Side-chain replacements in a minibinder against MoaE

A tyrosine on a surface loop marks this site on the molybdenum cofactor biosynthesis protein MoaE from Bacillaceae, the target of an 89-residue minibinder. All structures and effects on binding described here come from computation, and none from experiment.

Target sequence: MTHTYYEVIDTPISIEDVTNKVIQRECGAVTTFIGTVREFTKGRRTLYLEYVAYKIMAEKQLEKIGTEVEGKWPGTYVAITHRIGTLQISDLAVVVAVATPHRKAAYEANEYIMERIKQIVP

Starting binder: GIAFLPRRRGYERQLSDAQLRAAIKQVAERAKELAKKVPDKAEREEMQEYVAGLEKDVNKVQRNPGTPSESLKKLLQNAEVVLAFAESQ

That tyrosine, target Y54, lies against the binder's third helix. The binder's second helix meets target M57, K60, Q61 and K64, while its N-terminal loop runs along target E50 to V52 and sets F4 in a largely nonpolar pocket. Each mutant is made from and compared with the baseline, the best design so far, which is initially the starting binder. All replacements are in the binder.

Problem: Binder G53, in helix 2, only grazes target Y54. What does G53S do?

Solution: Predicted affinity rises, and G53S enters the baseline. The serine rests against Y54 and hydrogen bonds to it, and the backbone of binder L54 gains a hydrogen bond to the same tyrosine. A small hydroxyl side chain probably suits this spot by engaging the tyrosine without crowding it.

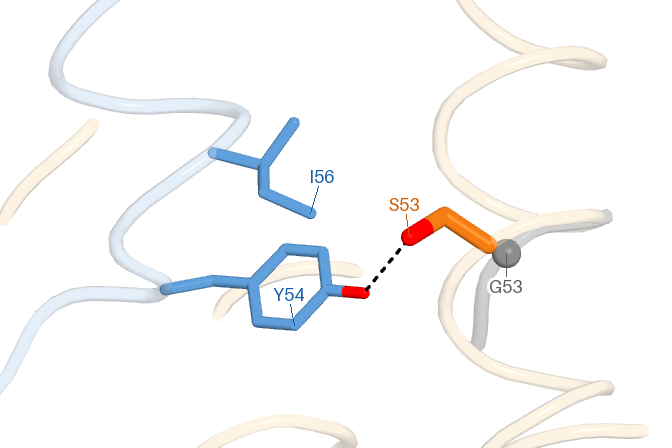
G53S near target Y54 and I56, with the old residue in gray, the new one in orange and target residues in blue. Here and below, any dashes link polar atoms that lie close in one sampled model; some don't hold up in repeat predictions, and the text doesn't count them.

Problem: In the binder's N-terminal loop, A3 touches target Q61 and shares a backbone hydrogen bond with target I120. How does A3W fare?

Solution: The predicted loss is large, and the baseline keeps alanine. The mutant cannot be placed reliably on the target. One plausible reading is that an indole is too bulky where the two backbones come so close.

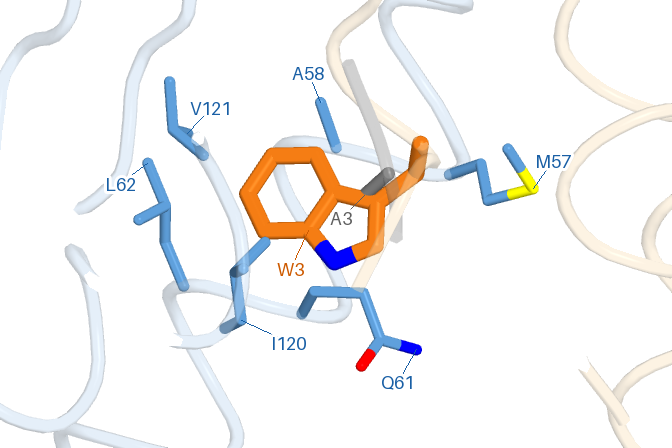
A3W with target M57, A58, Q61 and I120.

Problem: Binder F4 sits among target V8, A53, A58, H82, I84, I120 and V121, with its backbone bonded to I120. What follows from F4M?

Solution: Predicted affinity falls, so F4 stays. Methionine retains the backbone bond and much of the pocket but loses the packing against I84 and I120, although binder A3 and P6 gain contact with target I120 and Y51, respectively. A slim, flexible chain seems to fill this pocket less completely than an aromatic ring.

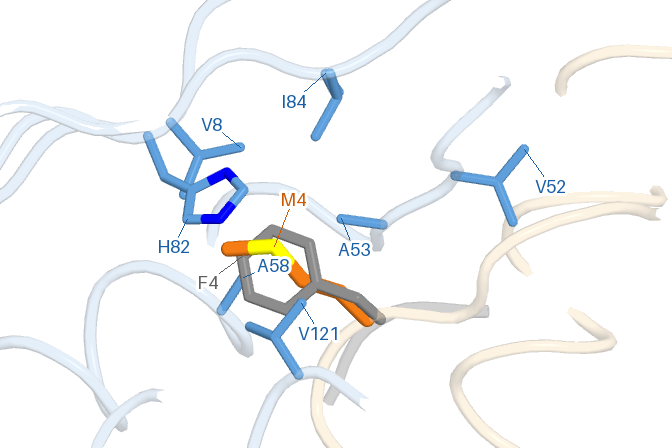
F4M among target V8, A53, A58, H82, I84 and V121.

Problem: The binder's loop residue R9 forms a salt bridge with target E50. Does R9P change the prediction?

Solution: Predicted affinity is about level, and the baseline is retained. Proline makes no lasting contact with the target, which suggests that this salt bridge contributes little, as is common for ion pairs exposed to water.

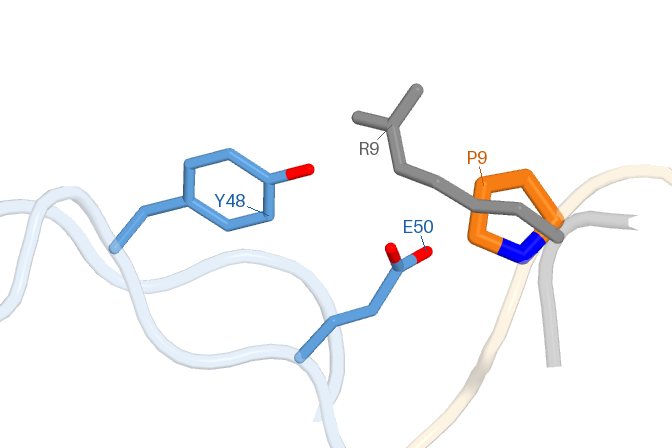
R9P beside target Y48 and E50.

Problem: Binder L54 in helix 2 bonds through its backbone to target Y54, and F85 in helix 3 leans on target M57 and Q61. What is the effect of L54F+F85M?

Solution: The pair underperforms badly in silico and is dropped. No dependable binding mode emerges. Extra bulk at 54 might disturb the binder's helices, or the ring at 85 might be missed, but the two effects cannot be separated.

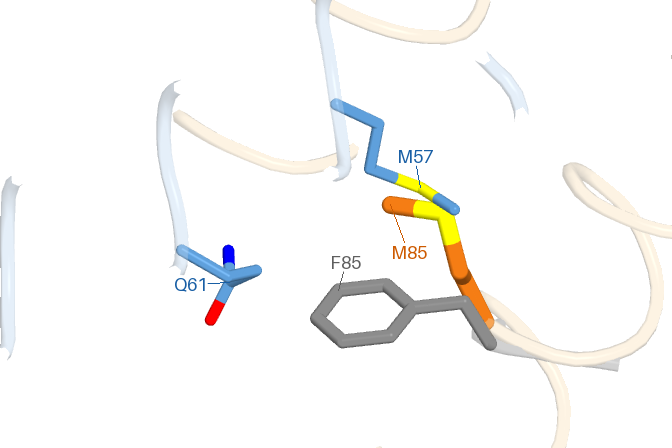
F85M near target M57 and Q61, with the mutant overlaid on the baseline pose.

Problem: Binder A3 lies against target Q61, its backbone paired with target I120. What happens with A3D?

Solution: Predicted affinity falls steeply, and alanine remains. The modelled complex is too uncertain to read contacts from. Aspartate may bring a charge into a confined, partly nonpolar space; together with A3W, this suggests a preference for a small, neutral residue.

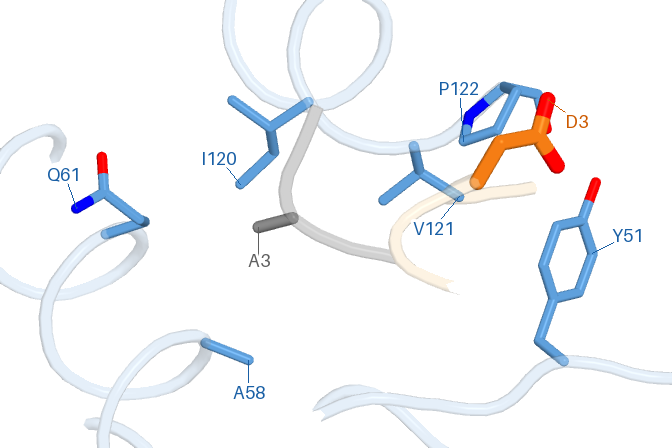
A3D overlaid on the baseline pose, with target A58, Q61, I120 and V121.

Problem: Binder A3 touches target Q61, and F4 occupies the pocket that includes target V8, H82 and I84. Both bond to the backbone of target I120. How does A3L+F4V compare?

Solution: It brings a large predicted loss and is set aside. Leucine keeps its backbone bond and contacts target A58, Q61 and I120. Valine reaches only target Y51 and V121 and loses its backbone bond, while binder I2 parts from target P122. The vacated pocket is a likely cause, though leucine may share the blame.

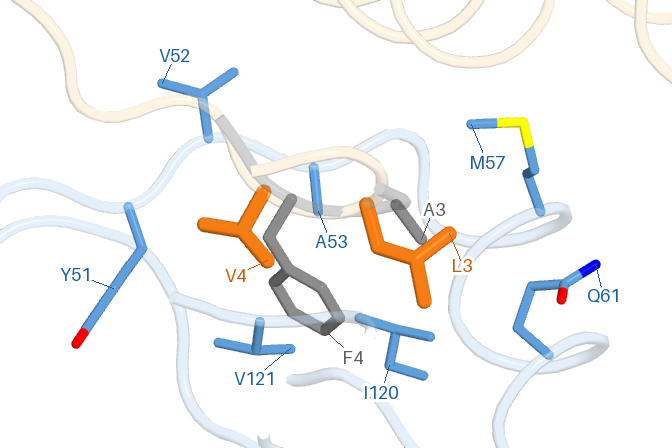
A3L+F4V with target Y51, A53, Q61, I120 and V121.

Problem: Binder R7, in the loop, holds target E50 through a backbone hydrogen bond, packing and a salt bridge. N78 in helix 3 touches target Y54. What does R7E+N78L do?

Solution: Predicted affinity falls sharply, and neither replacement is kept. The binder has no trustworthy placement. Repulsion between the new glutamate and target E50 is a reasonable suspicion, but N78L is never tested alone.

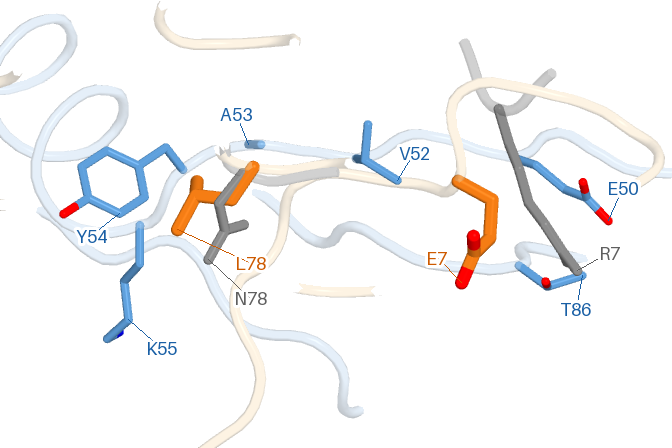
R7E+N78L overlaid on the baseline pose, near target E50, V52 and Y54.

Problem: The binder's loop residue P6 just brushes target E50, Y51 and P122. What comes of P6Y?

Solution: The mutant underperforms by a wide margin in silico, so proline stays. Tyrosine contacts target L49 and Y51, but binder R7 loses its packing against target E50. Proline restricts the backbone, and its value may lie in shaping the loop for its neighbours.

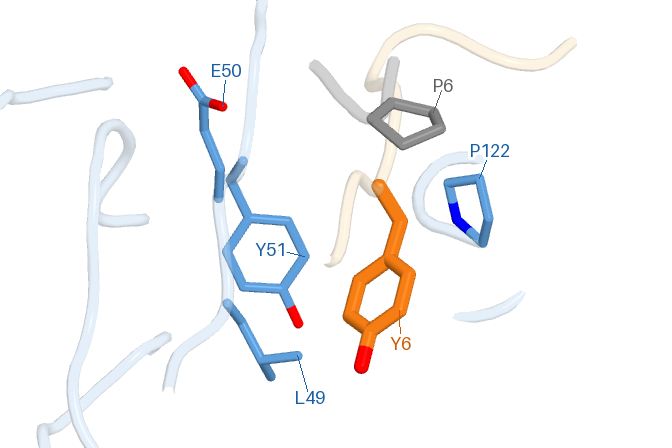
P6Y with target L49, E50, Y51 and P122.

Problem: Binder L5, in the same loop, meets target V52 through a backbone hydrogen bond. How does L5W turn out?

Solution: There is a large predicted loss, and L5 is retained. The bond to V52 survives, but tryptophan adds no contact and binder F4 no longer presses on target I120. The bulky ring may shift the loop, although so small a change in contacts hardly explains the size of the effect.

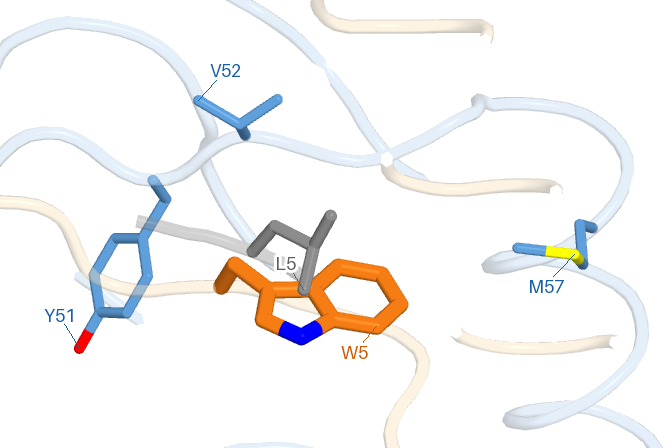
L5W near target Y51, V52 and M57.

Problem: In binder helix 3, V81 contacts target V52 and A53, while E87 has no persistent target partner. What is predicted for V81A+E87K?

Solution: This mutant outperforms the baseline in silico, and both replacements join G53S. Alanine touches only A53, and lysine makes no regular contact, so the contacts do not explain the gain. Relief of crowding or a more favorable overall charge is possible, but neither replacement can be credited alone.

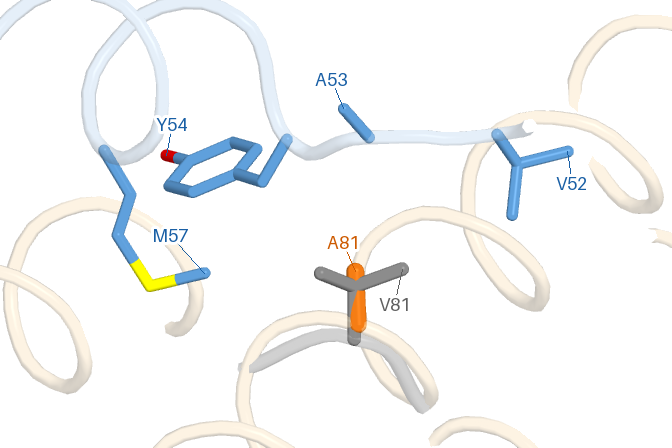
V81A with target V52, A53, Y54 and M57.

Problem: In this baseline, binder P6 still only skims target E50, Y51 and P122. How does P6Y behave here?

Solution: Predicted affinity again falls a long way, and the mutant is discarded. Tyrosine now lies against target L49 alone. Binder Q77 gains a hydrogen bond to target E50, but R7 once more loses its packing there, supporting the idea that proline positions the loop.

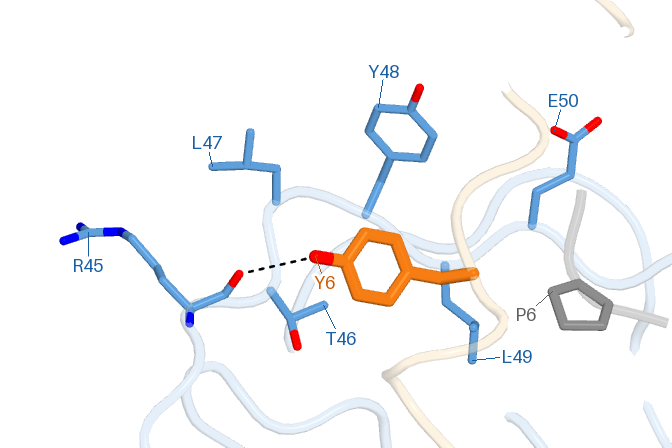
P6Y near target Y48, L49 and E50, with the baseline binder overlaid on the mutant's pose.

Problem: Binder Q77, in helix 3, rests on target V52. What does Q77E bring?

Solution: It gives a predicted gain and is carried forward. Glutamate, similar in shape to glutamine, keeps the V52 contact, and binder R9 now settles against target Y48. The new charge may help arrange the binder's arginine-rich loop, though the contact at 77 itself offers no explanation.

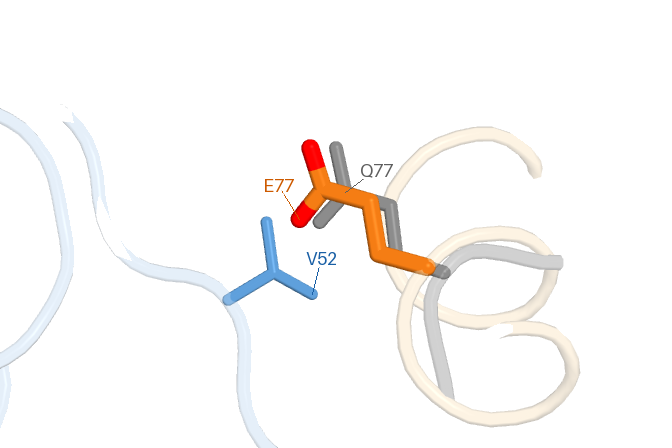
Q77E beside target V52.

Problem: Binder E46, in helix 2, hydrogen bonds to target Q61 and forms a salt bridge with target K64. How does E46P fare?

Solution: Predicted affinity falls, and E46 stays. Proline makes neither interaction, and binder R9 loses its packing on target Y48, while binder V82 picks up target M57. The missing polar bonds probably matter, and proline may also strain the helix because it lacks a backbone amide hydrogen.

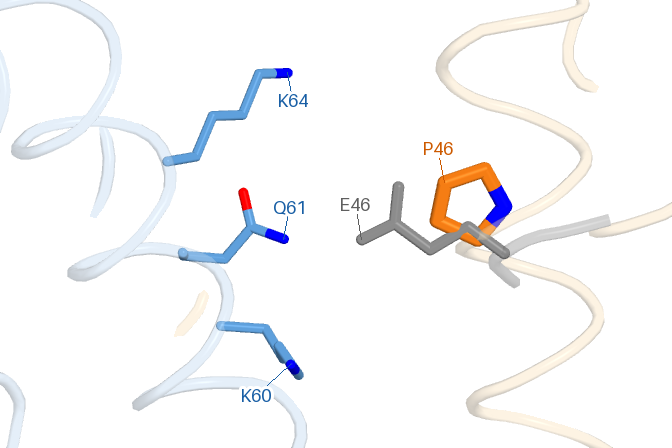
E46P with target K60, Q61 and K64.

Problem: Near the binder's N terminus, I2 lies against target I120 and P122. What results from I2P?

Solution: The mutant roughly matches the baseline in silico and is not adopted. Proline keeps only the P122 contact. Elsewhere, binder S53 gains packing against target Y54 and R9 loses it against target Y48. Position 2 appears to tolerate a smaller nonpolar residue.

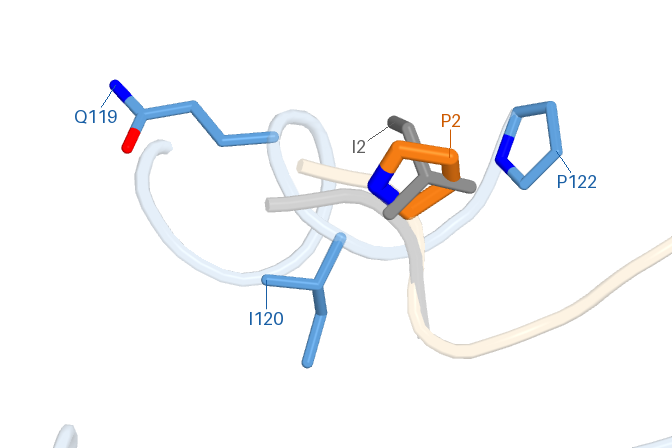
I2P near target Q119, I120 and P122.

Problem: Binder R7 now touches target E50 and V52, with both a backbone hydrogen bond and a salt bridge to E50. What is the effect of R7I?

Solution: The result is a predicted loss, so arginine remains. Isoleucine preserves the backbone bond and the packing but cannot form the salt bridge. New contacts from binder P6 to target Y51 and binder V82 to target M57 do not compensate, suggesting that the positive charge matters here.

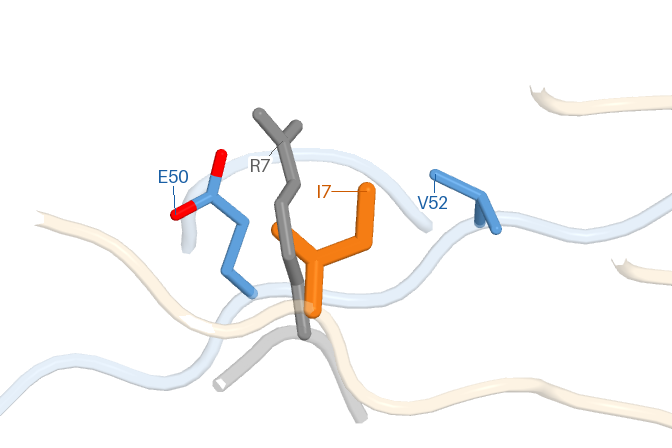
R7I beside target E50 and V52.

Problem: Binder R7 engages target E50 and V52, whereas P68, in a later binder loop, has no sustained target contact. How does R7I+P68S compare with the baseline?

Solution: It underperforms severely in silico and is rejected. Isoleucine merely grazes target L49 and E50, without the backbone bond. Binder F4 and R9 lose their packing on target I120 and Y48, respectively, and binder E77 sits near the like-charged target E50. Since R7I alone costs less, P68S seems to add harm, perhaps by loosening the binder's fold.

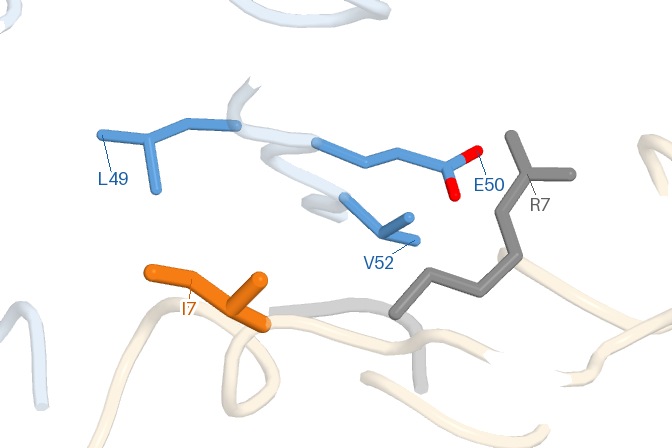
R7I with target L49, E50 and V52.

Problem: Binder I2 contacts target I120 and P122, and P6 now also rests on P122. What does I2P+P6Y do?

Solution: Predicted affinity falls heavily, leaving the baseline unchanged. No credible bound arrangement is found. P6Y is the likelier cause, since it is costly by itself in earlier baselines while I2P alone is about neutral.

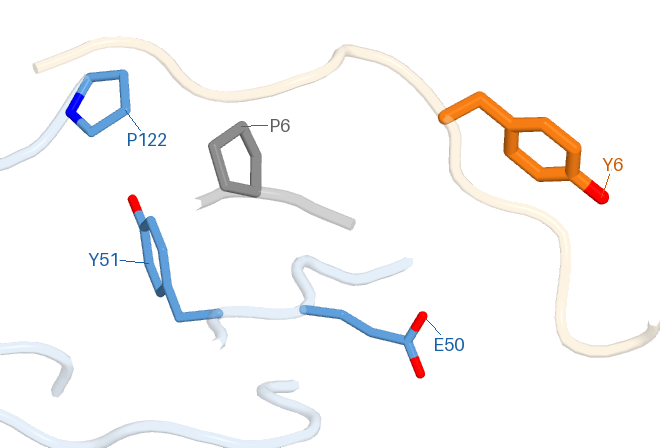
P6Y near target E50, Y51 and P122, with the mutant overlaid on the baseline pose.

The best design overall is G53S+Q77E+V81A+E87K. It far outperforms the starting binder in silico, and its interface is modelled with confidence.

Final binder: GIAFLPRRRGYERQLSDAQLRAAIKQVAERAKELAKKVPDKAEREEMQEYVASLEKDVNKVQRNPGTPSESLKKLLENAEAVLAFAKSQ

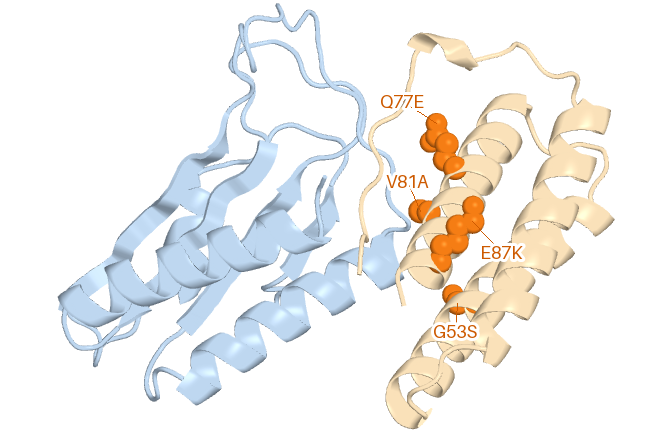
The final complex, with the target in pale blue, the binder in pale orange and the side chains that differ from the start as orange spheres.

The predictions favor a binder loop that pairs its backbone with target E50, V52 and I120 and places phenylalanine at position 4 in the pocket around target V8, H82 and I84. Around that anchor they favor a small, neutral residue at 3, leucine over tryptophan at 5, proline at 6, and arginine at 7 facing target E50. Positions 2 and 9 appear more forgiving.

On the binder's helices, the predictions favor glutamate at 46 for target Q61 and K64, serine at 53 for target Y54, and glutamate at 77 beside target V52. Alanine at 81 and lysine at 87 are supported only as a pair. Binder Y50 and F85 cover target M57, and N78 and V82 flank target Y54, though none of these is tested singly. The changes to avoid, according to the predictions, are large aromatic residues at 3, 5 or 6, an acid at 3, a smaller side chain at 4, loss of the positive charge at 7, proline at 46 and, probably, serine in place of proline at 68.